Scientist: The target is a sensor of ECF-type sigma factor from unclassified Bacteroidota, possibly just one domain of it.

Target sequence: MKIIVTLSLLAFLFTGVNAQPGEHHCKKREQIKAQKVAFLTEQLNLTVEEAQKFWPLYNDYTAKVEELEKERRKLVNQYDNDKGTLSDKEVAEIYVKLIEIDTKLFKTENEFRKDIKDILSIRKMMELQLAERKFKHELLNKIKHCGPGMPPE

Starting nanobody, numbered sequentially along the chain: QVQLVESGGGSAQPGGSLRLSCAVSGSISGMVAMGWFRQAPGKQRELVARINRVFGITNYADSVKGRFTISRDNGWNTVYLQSNSLKPEDSAVYYCNVINSAPPGAPREDYWGQGTQVTVSS

Predicted structure:
């Protein structure tokens, strides 16, 4: 279905090729990750020492979150796709797994905050919070919704 | 070597306009932002405007909001500052700035132009 719609839209949009700025294609997760690093670099103004300690921890943290969010999306999609055929027992198993993922996400975030508290000042920790919120806001505003399980542009 | 060359400075009357340009030459592999700073005699250098690479988000000093507009070419080789409704207090040397971080996560590096004078008559 989406492949056929994409091909039709491409053919239909051939007459409006001048819309290259603001491209509506979904970006791959690696491109979004690189964009976030560039954004945080501009926003945080870390010292050399801070950056050398911060980035390995931040990259490890975001990798863990990414894996947990991927598992969460798979479970939600499993339910949404199969809900007319899943037994109550199967639905309960999915629900328990979702709760376990939420618990792991909270633990992962708390461990990261603990890891960086001796590296960044409280002001820079707050700047990180603000920058994360700004990035999410701008990403959602500038990118059309993608199919289920794909991150926005 | 990376070089930043400003142009478009000069004299203006109050209420007038100037458009500053900054050409970036050399190889910059990890640009994260471009911007303009200014320094008036006896004052510290201050941010005027910045545009980030990722989302094109602009940031302006309160003193220039609504009067100045930062922009750039599609290739990020030139950054512009359209300075409208100029006031005598806008008189300063204006410096182009580029922020680089390559590879991603490396400590940021700031590059600066030599500056261009803007003088607004009283």
């Amino acid at each position: 279905m989406k492949i056929i719609v994409t091909l039709s839209l491409l053919a239909f949009l051939f007459t409006g090729v001048n819309a290259q700025p603001g491209e509506h294609h979904c970006k791959k997760r690696e491109q979004i990750k690189a964009q976030k690093v560039a954004f945080l670099t501009e926003q945080l103004n870390l010292t050399v020492e801070e950056a050398q300690k911060f980035w390995p921890l931040y990259n490890d943290y975001t990798a863990k979150v990414e894996e947990l969010e991927k598992e969460r999306r798979k479970l939600v999609n499993q339910y949404d796709n199969d809900k007319g055929t899943l037994s109550d027992k199967e639905v309960a198993e999915i629900y328990v797994k979702l709760i376990e993922i939420d618990t792991k996400l909270f633990k992962t975030e708390n461990e990261f905050r603990k890891d960086i508290k001796d590296i960044l000042s409280i002001r820079k920790m707050m700047e990180l919070q603000l920058a994360e919120r700004k990035f999410k806001h701008e990403l959602l505003n500038k990118i059309k919704h993608c199919g289920p399980g794909m991150p926005p542009e | 070597q990376v070089q930043l060359v400003e142009s478009g400075g000069g004299s203006a009357q109050p209420g007038g306009s100037l458009r500053l340009s900054c050409a970036v030459s050399g190889s910059i592999s990890g640009m994260v932002a471009m911007g303009w700073f200014r320094q008036a005699p006896g004052k510290q250098r201050e941010l005027v405007a910045r545009i980030n690479r990722v989302f094109g988000i602009t940031n302006y000093a309160d003193s220039v909001k609504g009067r100045f507009t930062i922009s750039r070419d599609n290739g990020w080789n030139t950054v512009y500052l359209q300075s409208n409704s100029l006031k005598p207090e806008d008189s300063a040397v204006y410096y182009c700035n580029v922020i680089n971080s390559a590879p991603p996560g490396a400590p940021r590096e700031d590059y600066w132009g030599q500056g261009t004078q803007v003088t607004v008559s009283s």

Colleague: Every structure and binding effect we discuss is a computational prediction, not a measurement.

Scientist: What does V32L do in the binder's CDR1?

Colleague: Predicted affinity increases. Valine rests against the target's Ala38 and Glu42, and leucine keeps both while reaching Thr41. The binder's Arg50 stops packing against Glu42, but the longer hydrophobic side chain probably covers this stretch of helix better. This variant becomes the current lead.

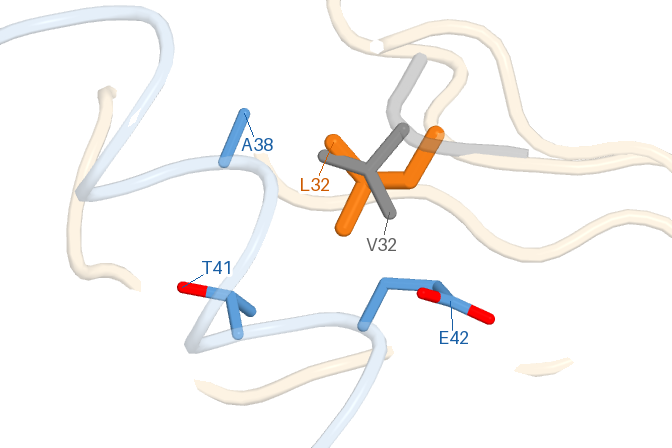
V32L beside target Ala38, Thr41 and Glu42, with the old side chain gray, the new one orange and target residues blue. Dashes in these pictures mark polar contacts in a single prediction; a bond that most other predictions lack is treated as absent in the text.

Scientist: And R108K, in CDR3?

Colleague: Predicted affinity is essentially unchanged. Arginine hydrogen-bonds to the backbone of target Glu42 and lies against Asn45. Lysine keeps that bond, adds one to Asn45, and touches Thr41, Glu42 and Asn45. Either long, positively charged side chain seems to serve, and the current lead keeps arginine.

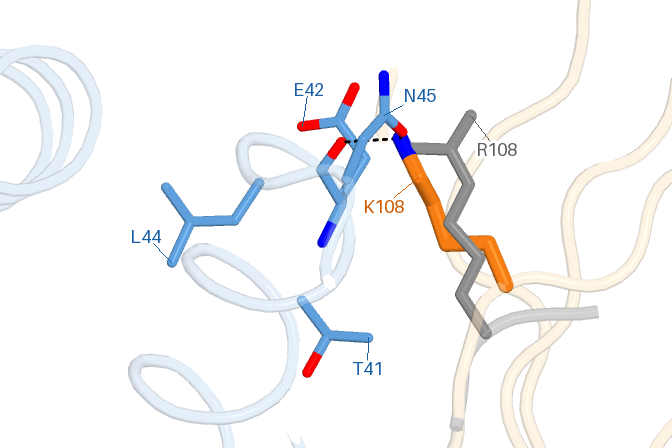
R108K with target Thr41, Glu42, Leu44 and Asn45.

Scientist: How does S29F fare in CDR1?

Colleague: It increases predicted affinity and is carried forward. Neither serine nor phenylalanine has a lasting contact with the target, so direct contacts don't explain the gain. The effect may be indirect: binder Asn52 gains a hydrogen bond to target Glu42, and binder Pro107 now meets target Ala51.

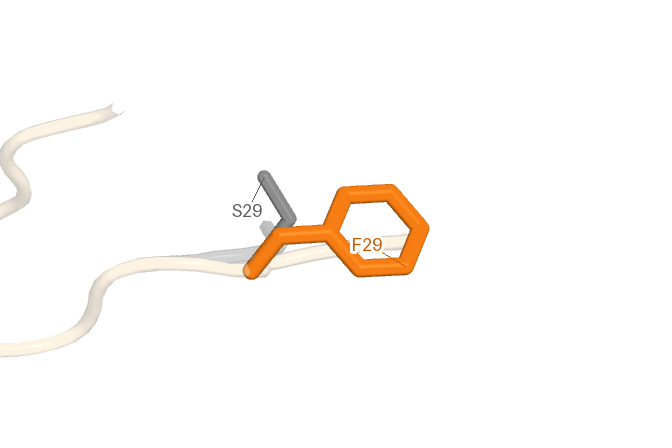
S29F, with no target residue close enough to be drawn.

Scientist: What about S101I and G105N together, both in CDR3?

Colleague: Predicted affinity decreases sharply, so the pair is dropped. In the current lead, Ser101 grazes target Thr41 and the backbone of Gly105 hydrogen-bonds to target Trp55. The variant has no reliable modelled placement, leaving no new contacts to interpret, and this pair alone can't tell us which mutation is responsible.

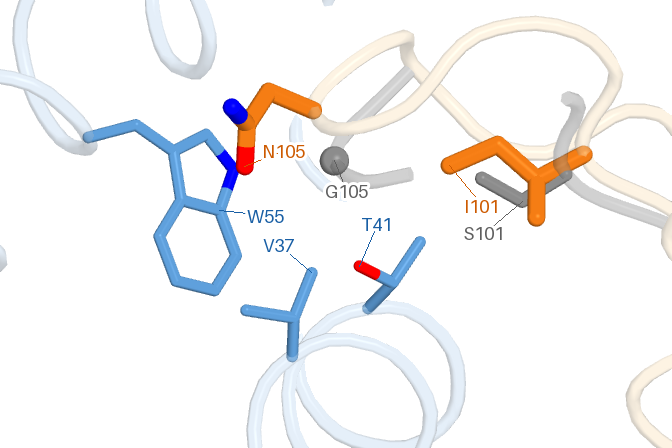
S101I and G105N with target Val37, Thr41 and Trp55.

Scientist: Suppose we take R108P.

Colleague: There is a large decrease in predicted affinity, and arginine stays. It hydrogen-bonds to target Asn45 and the Glu42 backbone, whereas the proline variant can't be positioned with confidence. Proline lacks the reach and the hydrogen-bond donors that arginine and lysine share, and it may also constrain the loop.

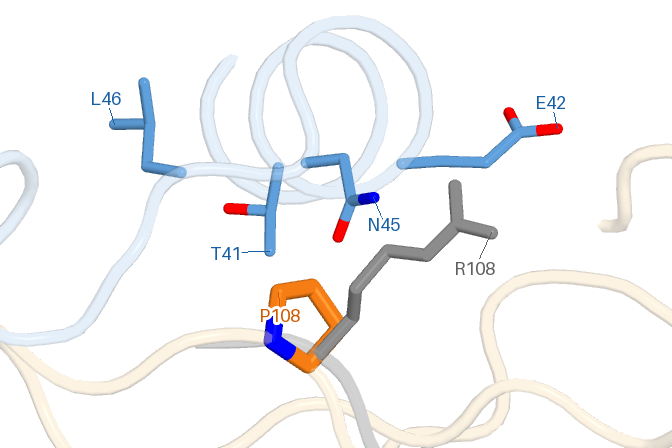
R108P laid onto the earlier design's pose, with target Thr41, Glu42, Asn45 and Leu46.

Scientist: What happens with G105F?

Colleague: Predicted affinity holds about level. Glycine's backbone hydrogen bond to target Trp55 gives way to a phenyl ring lying against Val37, Trp55 and Asn59. The added packing may simply offset the lost bond. The current lead stays as it is.

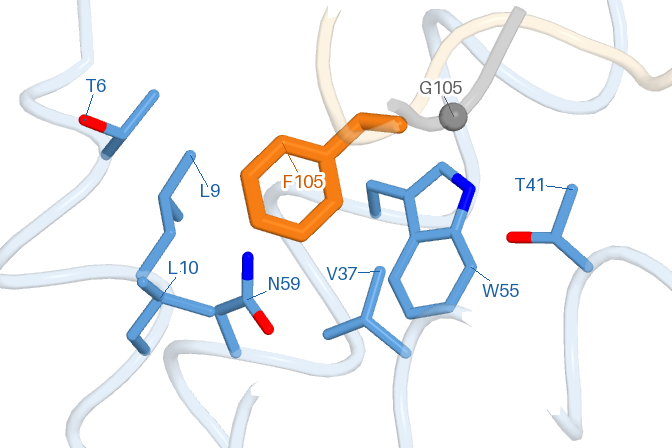
G105F with nearby target residues, including Val37, Trp55 and Asn59.

Scientist: And P107R, further along that loop?

Colleague: That decreases predicted affinity and isn't kept. Proline nestles against target Thr47, Val48 and Ala51, while arginine retains only Val48. Binder Asn52 also loses both its hydrogen bond and its packing with target Glu42. A long, charged side chain appears poorly suited to this small, largely nonpolar patch.

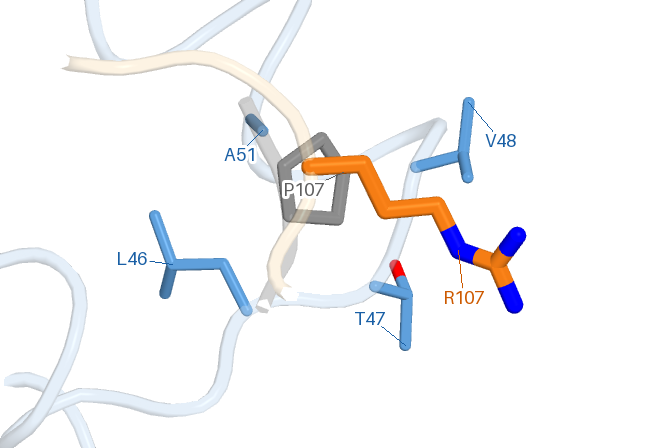
P107R with target Leu46, Thr47, Val48 and Ala51.

Scientist: What if G105N, A106P and P107V come together?

Colleague: Predicted affinity increases, and all three enter the current lead. Asn105 lies against target Ala51, Gln52 and Trp55, without glycine's backbone bond. Where Ala106 only brushed target Thr41, Pro106 sits against Thr41 and Trp55, and its backbone now supplies the hydrogen bond to Trp55. Val107 keeps only target Val48 of the former proline's partners. Moving the proline may shape the loop favorably, but no single mutation can be credited.

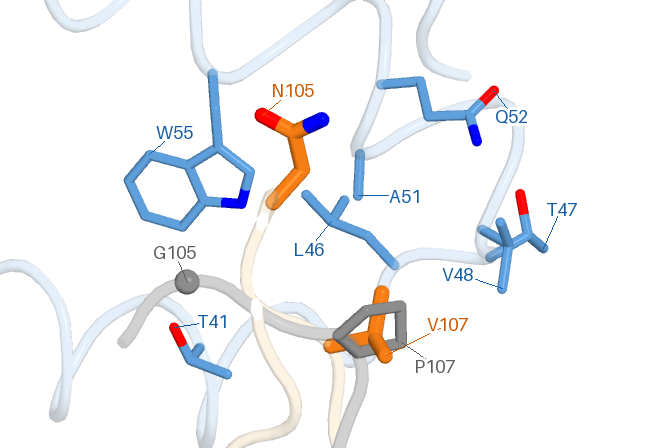
G105N and P107V with nearby target residues, including Val48, Ala51, Gln52 and Trp55.

Scientist: How does S101I do alone on this background?

Colleague: Predicted affinity decreases, so serine stays. Instead of skimming target Thr41, isoleucine presses against it and Leu10. Binder Phe29 and Arg53 also pick up target Leu10 and Phe14, respectively. These added contacts with the hydrophobic N-terminal segment bring no net benefit, perhaps because the space beside Thr41 suits a small residue. S101I may have hurt the earlier pair too, though the loop was different then.

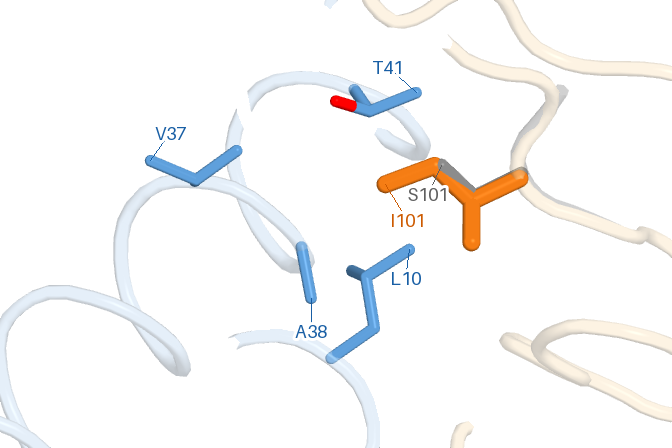
S101I, with the old binder laid onto the new pose, near target Leu10, Val37, Ala38 and Thr41.

Scientist: What about N52S in CDR2 with I99A in CDR3?

Colleague: Together they increase predicted affinity, and both are kept. Ser52 preserves asparagine's hydrogen bond to target Glu42 without its packing. Position 99 has no persistent target contact either way. Binder Phe55 loses touch with target Phe39, and binder Asn105 with target Ala51. The contacts don't account for the improvement, and the two mutations' effects can't be separated.

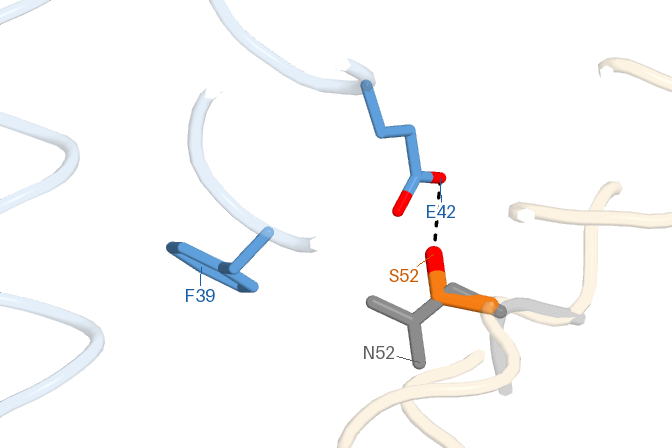
N52S with target Phe39 and Glu42.

Scientist: Back in CDR1, what does L32N do?

Colleague: Predicted affinity decreases steeply, and leucine remains. It covers target Ala38, Thr41 and Glu42, while the asparagine variant has no dependable binding arrangement. Asparagine is similar in size but polar. Together with leucine's advantage over valine, this suggests the site needs a nonpolar side chain with enough reach.

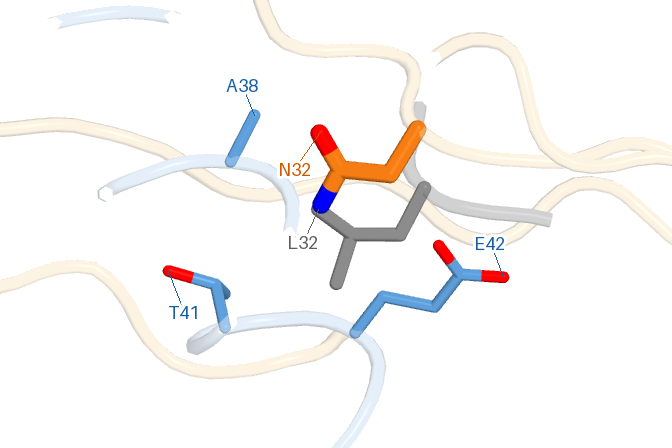
L32N with target Ala38, Thr41 and Glu42.

Scientist: And P103L, in CDR3?

Colleague: An increase in predicted affinity makes this the current lead. Proline has no stable contact with the target, but leucine reaches Val48, plausibly extending the hydrophobic cover there. In CDR2, binder Val54 also gains target Phe135, and binder Ile57 gains target Phe39.

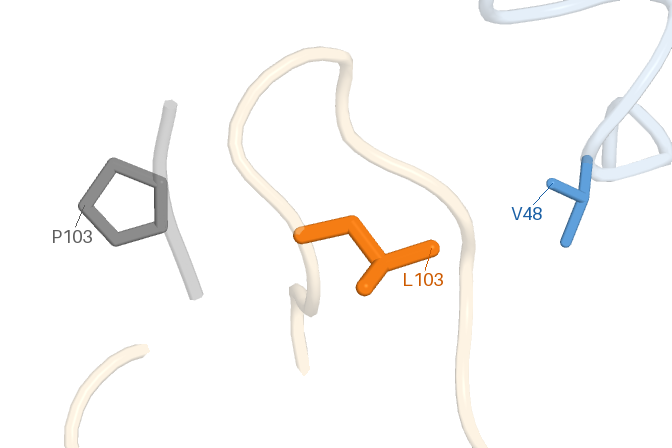
P103L, with the old binder laid onto the new pose, beside target Val48.

Scientist: What comes of S101F?

Colleague: Predicted affinity decreases greatly, and the mutation is discarded. Serine hardly meets target Thr41, whereas phenylalanine contacts Leu10, Val37 and Thr41, and the binder shifts. Its Phe29, Arg53 and Pro106 gain target Leu10, Phe14 and Val37, respectively. But binder Val54 loses target Phe135, Leu103 loses Val48, and Asn105 loses Trp55. As with isoleucine, bulk seems unwelcome here, and the ring probably pushes the binder away from better contacts.

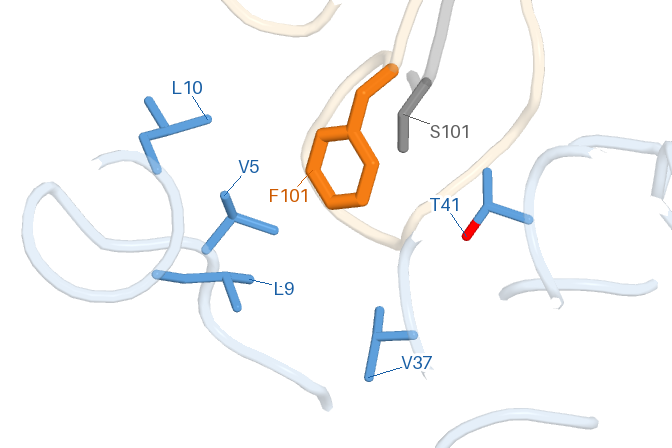
S101F, with the old binder laid onto the new pose, near target residues including Leu10, Val37 and Thr41.

Scientist: How does L103I compare?

Colleague: It decreases predicted affinity, so we keep leucine. Leucine touches target Val48, but isoleucine, like the earlier proline, holds no consistent contact. The two isomers are similarly hydrophobic, so shape is the likely difference: leucine branches further from the backbone and may reach Val48 more easily.

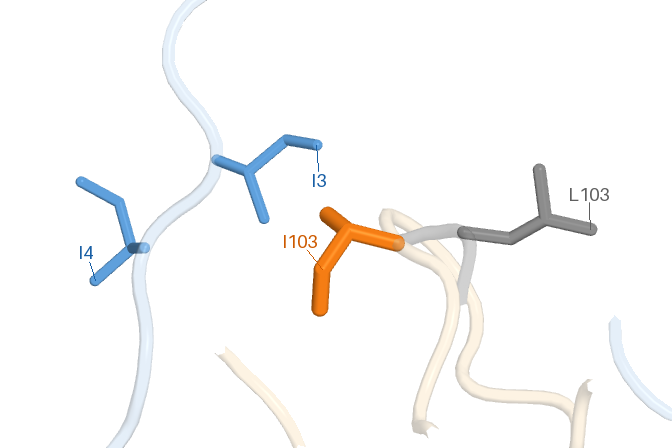
L103I, with the old binder laid onto the new pose, near target Ile3 and Ile4.

Scientist: And V54W, in CDR2?

Colleague: Predicted affinity decreases by a wide margin, and valine is retained. It fits among target Gln35, Ala38, Phe39 and Phe135. Tryptophan keeps the first two but loses both phenylalanines, which suggests its rings are too large for the hydrophobic niche.

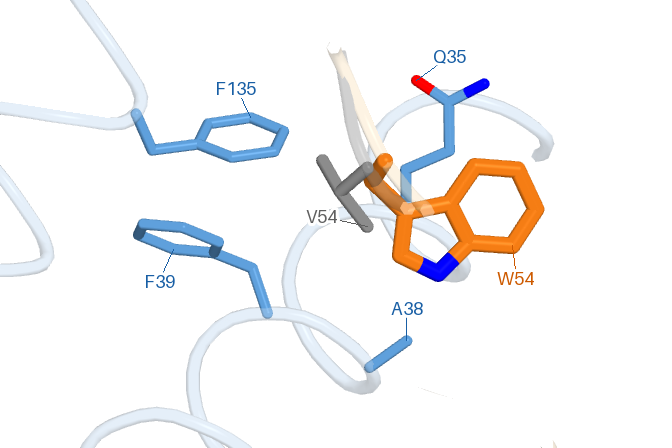
V54W with target Gln35, Ala38, Phe39 and Phe135.

Scientist: What does N105I do?

Colleague: It brings a severe decrease in predicted affinity and is set aside. Asparagine rests against target Gln52 and Trp55, while the isoleucine variant has no trustworthy modelled fit. Size or hydrophobicity alone is an unlikely cause, since phenylalanine was tolerated in the earlier loop. Isoleucine's branching next to the backbone may hinder a turn that the other residues allow.

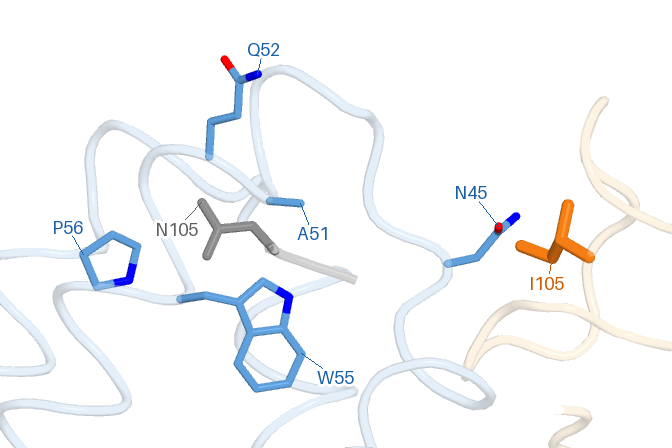
N105I laid onto the earlier design's pose, with target residues including Gln52 and Trp55.

Scientist: Which design comes out best overall?

Colleague: The one carrying S29F, V32L, N52S, I99A, P103L, G105N, A106P and P107V. Its predicted affinity is far higher than the starting nanobody's, and its interface is modelled with confidence.

Final sequence: QVQLVESGGGSAQPGGSLRLSCAVSGSIFGMLAMGWFRQAPGKQRELVARISRVFGITNYADSVKGRFTISRDNGWNTVYLQSNSLKPEDSAVYYCNVANSALPNPVREDYWGQGTQVTVSS

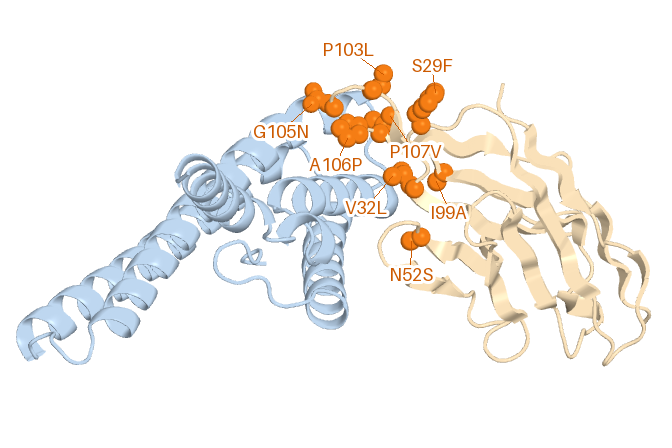
The final complex, with the target pale blue, the binder pale orange and side chains that differ from the start as orange spheres.

Scientist: So what does this target want from a binder?

Colleague: The predictions favor well-fitted nonpolar side chains supported by hydrogen bonds. On the target's helix around Glu42, binder Leu32 covers Ala38, Thr41 and Glu42, with binder Ala33 also against Glu42. Binder Ser52 hydrogen-bonds to that glutamate, and position 108 needs a long donor, arginine or lysine, to reach its backbone.

In CDR2, compact Val54 fits against target Phe39 and Phe135. Binder Phe55 spans target Phe135, Glu138, Leu139 and Lys142, and binder Ile57 meets Phe39 and Glu138, though neither position is varied here. In CDR3, Leu103 and Val107 cover target Val48, while Asn105 and Pro106 engage target Trp55 through packing and a backbone hydrogen bond.

The predictions also favor keeping binder position 101 small and avoiding asparagine at 32, tryptophan at 54, isoleucine at 103 or 105, arginine at 107 and proline at 108. Extra contacts with the target's N-terminal segment are no sign of a better design, especially when they cost the contacts with Val48, Trp55 and Phe135.